# Substitutions in a minibinder against a Bet v I/major latex protein

The target was a Bet v I/Major latex protein domain-containing protein from Caryophyllales, possibly a single domain of it: MAKLQRVEGEIELKCQADKYFDVWAQKIYTVKKMCPDKVQKIVLNEGDWNKVGGVVDVCYAINKVGENASLKARMNEIDEKAMSIRYSYHDGFVMEKYYKSFTSKVQAIPKGKGCTVKWSFEYEKIQEEAPDANVYVDFMLDMSKDMDAHLCAA

The starting design was an 82-residue minibinder: GPDPIPDFPAGDYSPEERREIRRRYNEYFNYLMDRQFDTRKRLERAKGAGDRAAVARLSAELDRLDAEDWRILDRMEAFNAQ

In silico complex, binder last:
């Protein structure tokens, strides 16, 4: 099956949009400290942290029972005016078992003193029985809540 | 492992100097991430085995690595914001 599918979600945060966006755009390496239960390791594999073409290796846990998964995330696009970034994902068992293509977009949109953060994923399943990527949207929104707590406390 | 990173305060660095300083920060940060990841896995194994001495030792090592990680993160953030 080669059907391209999309899932999306959003969350309202108290931090400023540019502060949230800057984490992903400039200093993704800080995510491990904000979200240690969710991101267990993040290292620079290729390129730069803050430029298109940069690749990070991420070890993450969607549940807290010690199950680890990993993949590579490449920054494909950055739009500083829209405060959005597109990523593609590579390697790891998720790409071996579930998806032959897997990409995401994050956008931070100012709203009052805070922001609305949107996460979406596009994917093509290797086979129909593969799970939908809603779990990854939920994971990113939960991570964003953790980030908001740290960004507001700073 | 690599030598501890010296302090690189804000200032006028040449483009070549900035690339080298970023490379050194990235190398050291990746090392700390690998050490923390390994130490956490070993700590979980020690907890599962009931090895109280190993739990104490690995917990102390993780605390030390975490403190160094915070120091490096603060400096990387300040340097990369220039």
């Amino acid at each position: 099956m080669a059907k391209l599918q999309r899932v999306e979600g959003e969350i309202e945060l108290k931090c400023q949009a540019d502060k949230y966006f800057d984490v992903w755009a400039q200093k993704i390496y800080t995510v491990k400290k904000m979200c240690p239960d969710k991101v267990q390791k993040i290292v620079l594999n290729e390129g730069d942290w803050n430029k298109v073409g940069g690749v990070v290796d991420v070890c993450y846990a969607i549940n807290k029972v010690g199950e680890n998964a990993s993949l590579k995330a490449r920054m494909n696009e950055i739009d500083e005016k829209a405060m959005s970034i597109r990523y593609s994902y590579h390697d790891g068992f998720v790409m071996e078992k579930y998806y032959k293509s897997f990409t995401s977009k994050v956008q931070a949109i100012p709203k009052g003193k805070g922001c609305t953060v949107k996460w979406s994923f596009e994917y093509e399943k290797i086979q129909e029985e593969a799970p939908d990527a809603n779990v990854y949207v939920d994971f990113m929104l939960d991570m964003s809540k953790d980030m908001d707590a740290h960004l507001c406390a700073a | 492992g690599p030598d501890p990173i010296p302090d690189f305060p804000a200032g006028d660095y040449s483009p070549e100097e900035r690339r080298e300083i970023r490379r050194r920060y990235n190398e050291y940060f990746n090392y700390l991430m690998d050490r923390q990841f390994d130490t956490r896995k070993r700590l979980e194994r020690a907890k599962g085995a009931g090895d109280r001495a190993a739990v104490a030792r690995l917990s102390a090592e993780l605390d030390r690595l975490d403190a160094e990680d915070w120091r490096i993160l603060d400096r990387m953030e300040a340097f990369n914001a220039q």

All structures and outcomes here were computed rather than measured, and real binding may differ. Target residues are always labelled as such; all others belong to the binder.

The design rested on two helices. On helix 1, Asn26 and Phe29 met target Trp49, Asn30 hydrogen-bonded to the backbone of target Leu44, and Phe37 lay against target strand residues Gln40, Lys41 and Cys59. Helix 2 covered target Tyr29 and formed salt bridges with target Lys27 and Lys33. This design was the first running best.

## 1. p.Asn26Trp and p.Asp69Gln

With p.Asn26Trp and p.Asp69Gln, predicted affinity decreased, and both were discarded. Asn26 had touched target Leu44 and hydrogen-bonded to target Trp49, while Asp69 on helix 2 had paired with target Lys33. The mutant could not be placed reliably, so added bulk and lost charge were only possible causes.

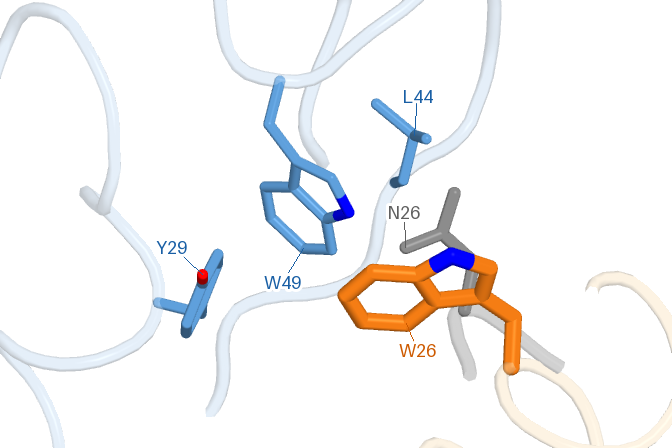
p.Asn26Trp near target Tyr29, Leu44 and Trp49, with the old side chain gray, the new one orange and target residues blue. Only one of the repeated predictions is pictured each time, with dashes for its possible hydrogen bonds; only those that persist from model to model count as bonds in the text.

## 2. p.Asn26Asp and p.Glu44Gln

The mutant carrying p.Asn26Asp and p.Glu44Gln was superior by the score and became the running best. Asp26, similar in size to asparagine, still touched target Leu44 and hydrogen-bonded to target Trp49. Position 44 on helix 1 made no stable contact before or after, so the contacts left the gain unexplained.

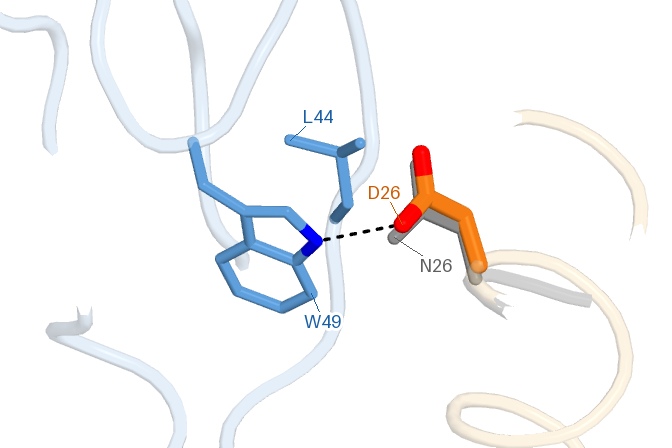
p.Asn26Asp beside target Leu44 and Trp49.

## 3. p.Met33Ala and p.Glu77Leu

Combining p.Met33Ala with p.Glu77Leu lowered predicted affinity sharply, and neither was kept. Met33 on helix 1 had rested against target Lys32, Ile42 and Val43, and Glu77 on helix 2 had formed a salt bridge with target Lys27. Alanine offered less surface and leucine no charge, but no dependable pose emerged to show which mattered.

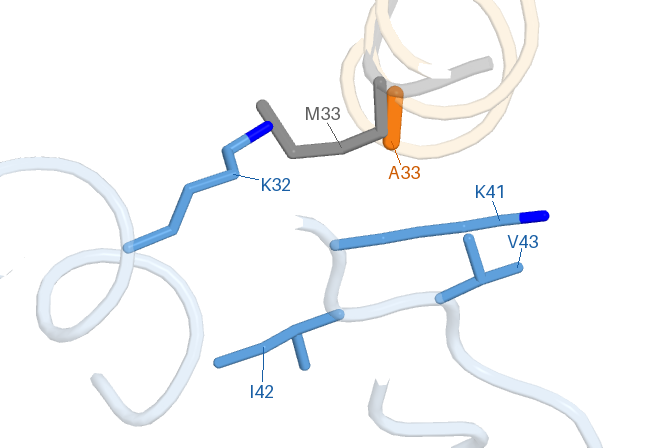
p.Met33Ala among target Lys32, Lys41, Ile42 and Val43.

## 4. p.Phe29His and p.Glu77Leu

The mutant with p.Phe29His and p.Glu77Leu was expected to be a much weaker binder and was dropped. Its placement was uncertain. Phe29 had nestled against target Tyr29 and Trp49, an aromatic patch that may suit polar histidine poorly. However, the charge facing target Lys27 was again removed, so histidine alone could not be blamed.

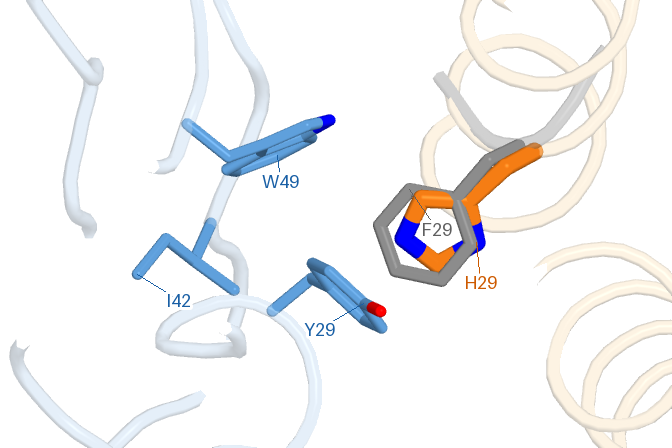
p.Phe29His, overlaid on the earlier design's pose, with target Tyr29, Ile42 and Trp49.

## 5. p.Leu73Val and p.Glu77Asp

Predicted affinity increased with p.Leu73Val and p.Glu77Asp, and both were carried forward. Val73 on helix 2 retained leucine's contacts with target Tyr29 and Lys33. Asp77 gave up the bridge to target Lys27 and, along with Asn80, hydrogen-bonded to target Tyr29. Asp66 and Asp69 lost their bridges to target Lys33, with Asp69 turning to target Lys32. The shorter side chains may have let the helix settle differently.

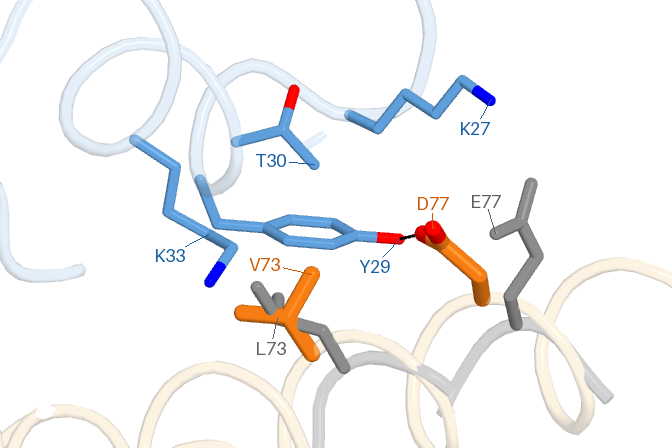
p.Leu73Val and p.Glu77Asp with target Lys27, Tyr29, Thr30 and Lys33.

## 6. p.Met33Ala and p.Asn80Asp

Together, p.Met33Ala and p.Asn80Asp left predicted affinity about unchanged, and the running best stood. Ala33 only grazed target Lys32, Lys41 and Val43, where methionine had packed, while Asp80 on helix 2 preserved the hydrogen bond to target Tyr29. Methionine's bulk seemed dispensable, casting suspicion on p.Glu77Leu in mutant 3.

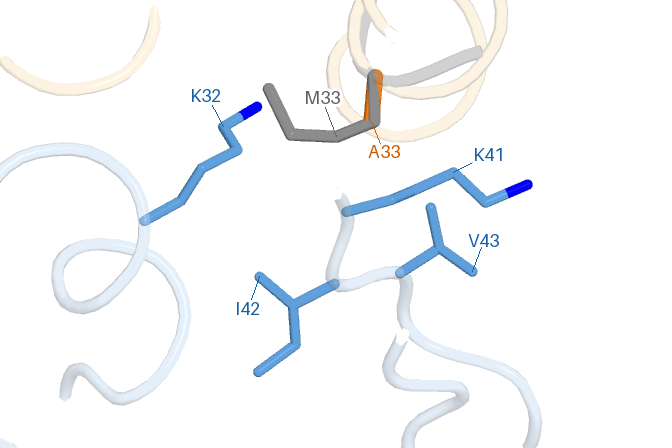
p.Met33Ala facing target Lys32, Lys41, Ile42 and Val43.

## 7. p.Asp34Glu

The single substitution p.Asp34Glu was superior by the score and was retained. Glu34 on helix 1 kept the salt bridge with target Lys41 and also lay against that residue, which Met33 ceased to do. The extra methylene probably added packing to the charge pairing.

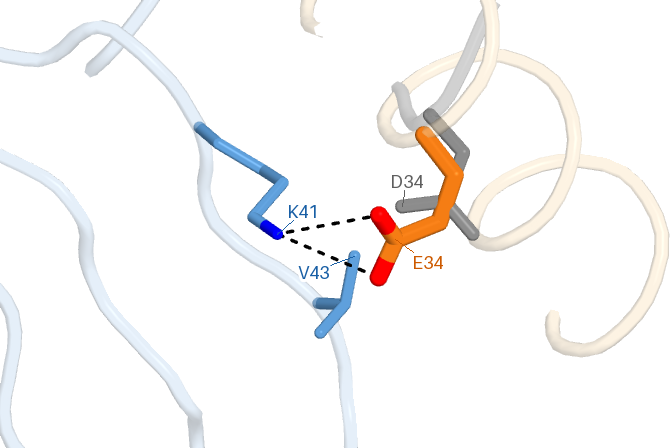
p.Asp34Glu next to target Lys41 and Val43.

## 8. p.Phe37Trp and p.Val73Ser

Introducing p.Phe37Trp and p.Val73Ser gave a mutant far inferior by the score, which was set aside. No reliable binding arrangement was found. Tryptophan may have been too large for phenylalanine's place against target Gln40, Lys41 and Cys59, or serine too small and polar to replace valine against target Tyr29 and Lys33.

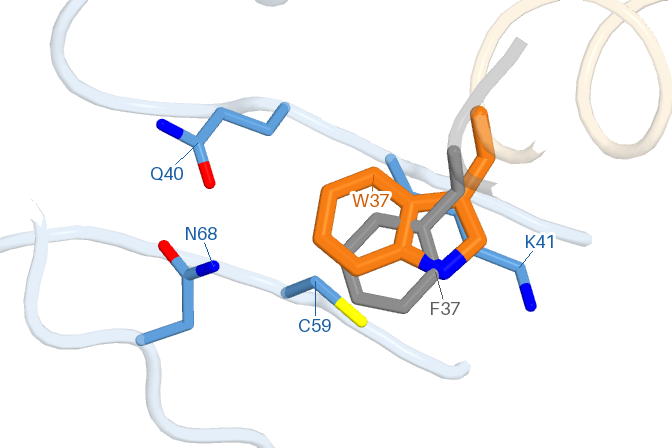
p.Phe37Trp with target Gln40, Lys41, Cys59 and Asn68.

## 9. p.Met33Ala and p.Trp70Asp

With p.Met33Ala and p.Trp70Asp, the design was expected to be a stronger binder and became the running best. Trp70 on helix 2 had leaned on target Lys33, whereas Asp70 formed a salt bridge with it. Ala33 largely surrendered the packing against target Lys32 and Val43. Since alanine had brought no evident gain in mutant 6, the new charge pair was the likelier contributor, though it was never tested alone.

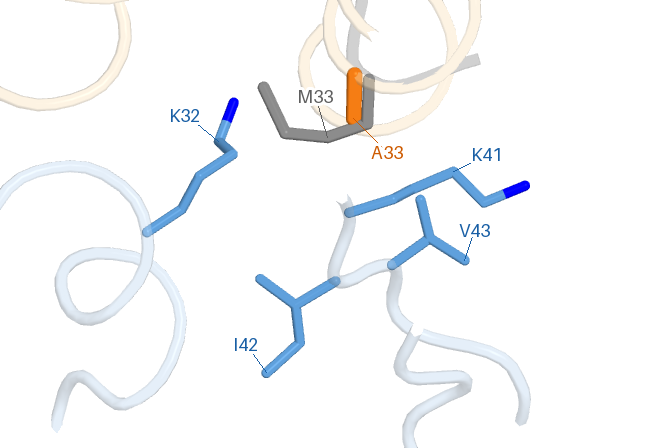
p.Met33Ala near target Lys32, Lys41, Ile42 and Val43.

## 10. p.Ala10Gly and p.Asp77Glu

Predicted affinity decreased with p.Ala10Gly and p.Asp77Glu, so neither was adopted. Glu77 regained the bridge to target Lys27, but positions 77 and 80 both lost their hydrogen bonds to target Tyr29, perhaps a poor exchange. Loop position 10 had no lasting target contact, although glycine's flexibility could also have mattered.

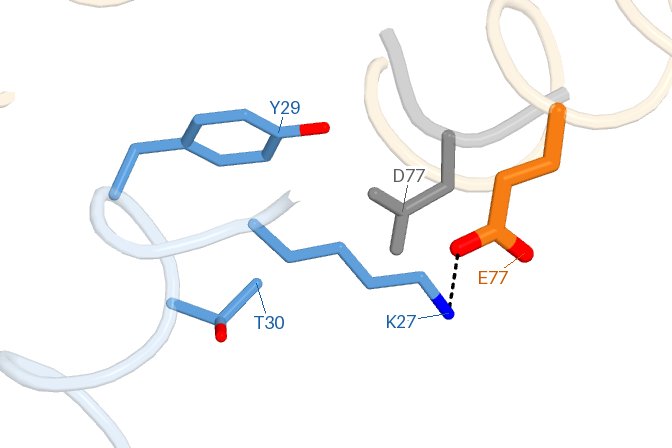
p.Asp77Glu beside target Lys27, Tyr29 and Thr30.

## 11. p.Asp26Asn and p.Gln44Glu

The reversions p.Asp26Asn and p.Gln44Glu made the design far inferior by the score and were rejected. Asn26 made the same contacts as aspartate with target Leu44 and Trp49. Position 44 lost a faint touch on target Gly66, and Val73 left target Lys33. These small shifts hardly explained so large a drop, but its direction agreed with mutant 2.

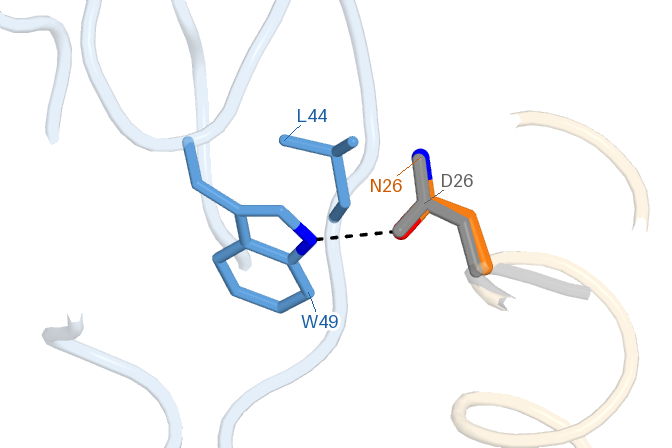
p.Asp26Asn with target Leu44 and Trp49.

## 12. p.Asp26Tyr and p.Gln36Glu

A large decrease in predicted affinity followed p.Asp26Tyr and p.Gln36Glu, leaving the running best in place. Tyr26 touched target Leu44 and Trp49 without aspartate's hydrogen bond. On helix 1, Glu36 turned a hydrogen bond with target Lys32 into a salt bridge. Val73 and Asn80 lost their contacts with target Lys33 and Tyr29 respectively, possibly because the bulky ring shifted the binder.

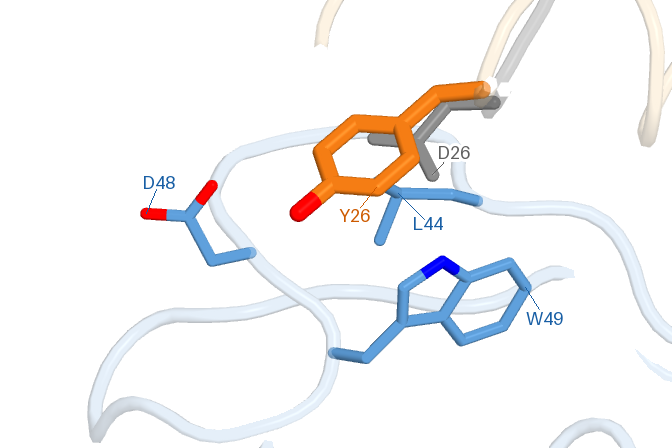
p.Asp26Tyr near target Leu44, Asp48 and Trp49.

## 13. p.Glu34Asn and p.Asp69Phe

The pair p.Glu34Asn and p.Asp69Phe increased predicted affinity and entered the running best. Both gave up salt bridges: Asn34 instead hydrogen-bonded to target Lys41, and Phe69 merely brushed target Lys32. Asp74 replaced Asp70 in bridging to target Lys33, and Val73 met target Thr30. Target Lys32 lost its bond to Gln36 and lay near the like-charged Arg40. This mixed rearrangement offered no clear reason for the gain.

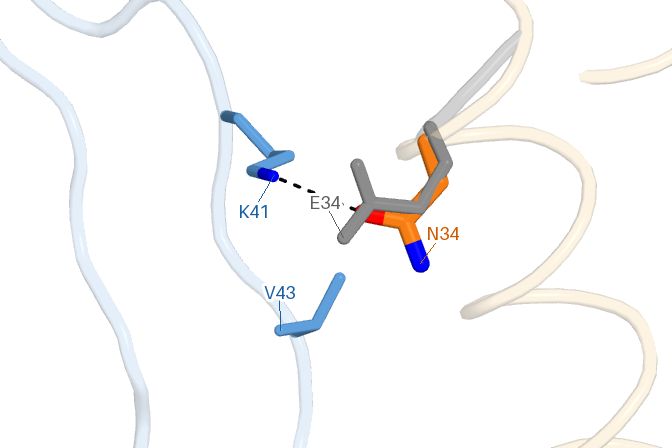
p.Glu34Asn beside target Lys41 and Val43.

## 14. p.Asp74Glu and p.Asp77Tyr

The mutant bearing p.Asp74Glu and p.Asp77Tyr was expected to be a weaker binder and was not kept. Glu74 lost the bridge to target Lys33, which Asp70 resumed, while Tyr77 lay against target Lys27 as aspartate had. This stretch of helix 2 may have been better served by short acidic side chains.

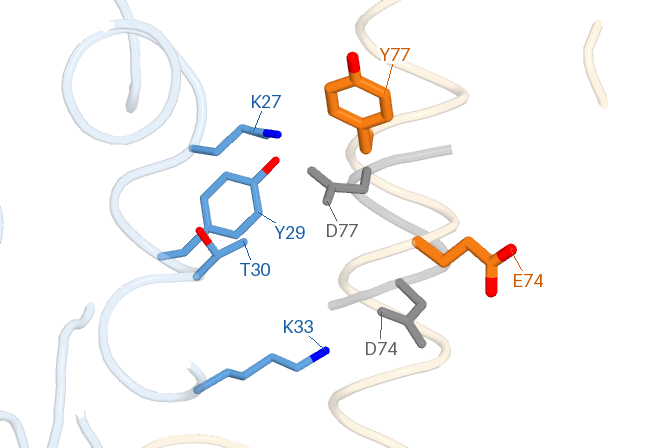
p.Asp74Glu and p.Asp77Tyr with target Lys27, Tyr29, Thr30 and Lys33.

## 15. p.Asn30Arg and p.Phe37Leu

Predicted affinity fell steeply with p.Asn30Arg and p.Phe37Leu, and both were discarded. Arg30 maintained the contact with target Val43 and the backbone hydrogen bond to target Leu44, but Leu37 scarcely reached target Gln40, Lys41 and Cys59. Asp26 also left target Leu44, and Asp77 left target Lys27. Losing the broad ring was a plausible cause, though arginine's size and charge could have contributed.

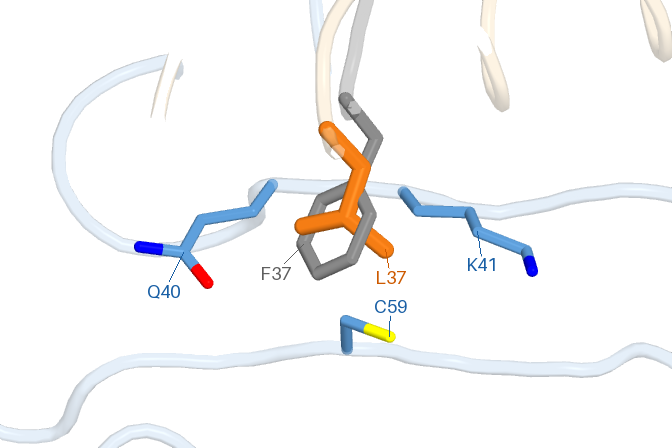
p.Phe37Leu facing target Gln40, Lys41 and Cys59.

## 16. p.Asp26Ile and p.Phe69Tyr

With p.Asp26Ile and p.Phe69Tyr, the mutant was about level by the score, so the running best remained. Ile26 touched target Leu44 and traded the hydrogen bond to target Trp49 for nonpolar contact, while Tyr69 stayed as marginal as phenylalanine. Met76 reached target Trp49 and Gln36 bonded again to target Lys32, which may have offset the lost bond.

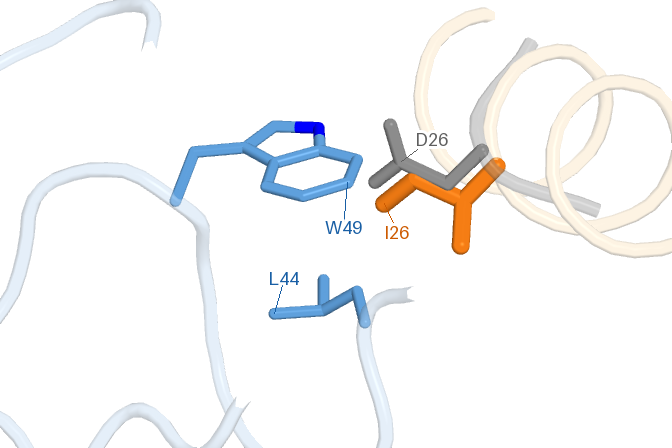
p.Asp26Ile next to target Leu44 and Trp49.

## The final design and what the target favored

Mutant 13 was the overall best, far superior to the start by the score, with a confidently predicted interface. Relative to the start, it carried p.Asn26Asp, p.Met33Ala, p.Asp34Asn, p.Glu44Gln, p.Asp69Phe, p.Trp70Asp, p.Leu73Val and p.Glu77Asp.

Its sequence was: GPDPIPDFPAGDYSPEERREIRRRYDEYFNYLANRQFDTRKRLQRAKGAGDRAAVARLSAELDRLDAEFDRIVDRMDAFNAQ

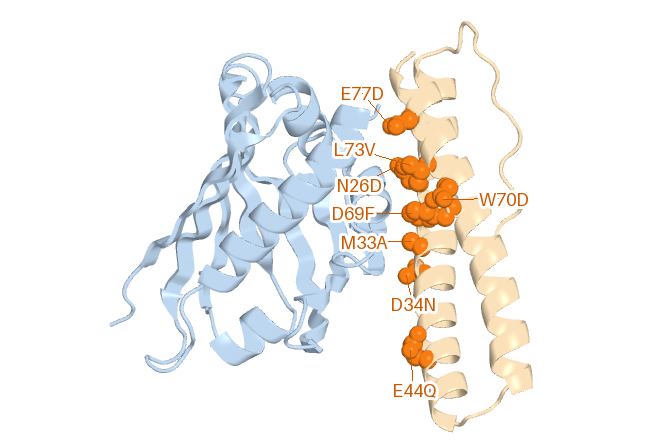
The final complex, with the target pale blue, the binder pale orange and side chains that differ from the start as orange spheres.

On helix 1, the predictions favored keeping Phe29 against target Tyr29 and Trp49, Phe37 against target Gln40, Lys41 and Cys59, and Asn30 bonded to the backbone of target Leu44. They also favored a polar partner for target Lys41 at position 34, and Asp26 together with Gln44, although isoleucine appeared tolerable at 26. Alanine sufficed at 33.

On helix 2, they favored compact side chains: Val73 against target Thr30, and aspartates at 70, 74 and 77 facing target Lys33 and Lys27. Met76 and Asn80 supplied packing and a hydrogen bond to target Tyr29.

The predictions disfavored mutants with large aromatics at 26, replacements for Phe29 or Phe37, arginine at 30, serine at 73, or anything tried in place of aspartate at 74 or 77. Each of these came paired with another substitution, so the individual warnings remained inferences.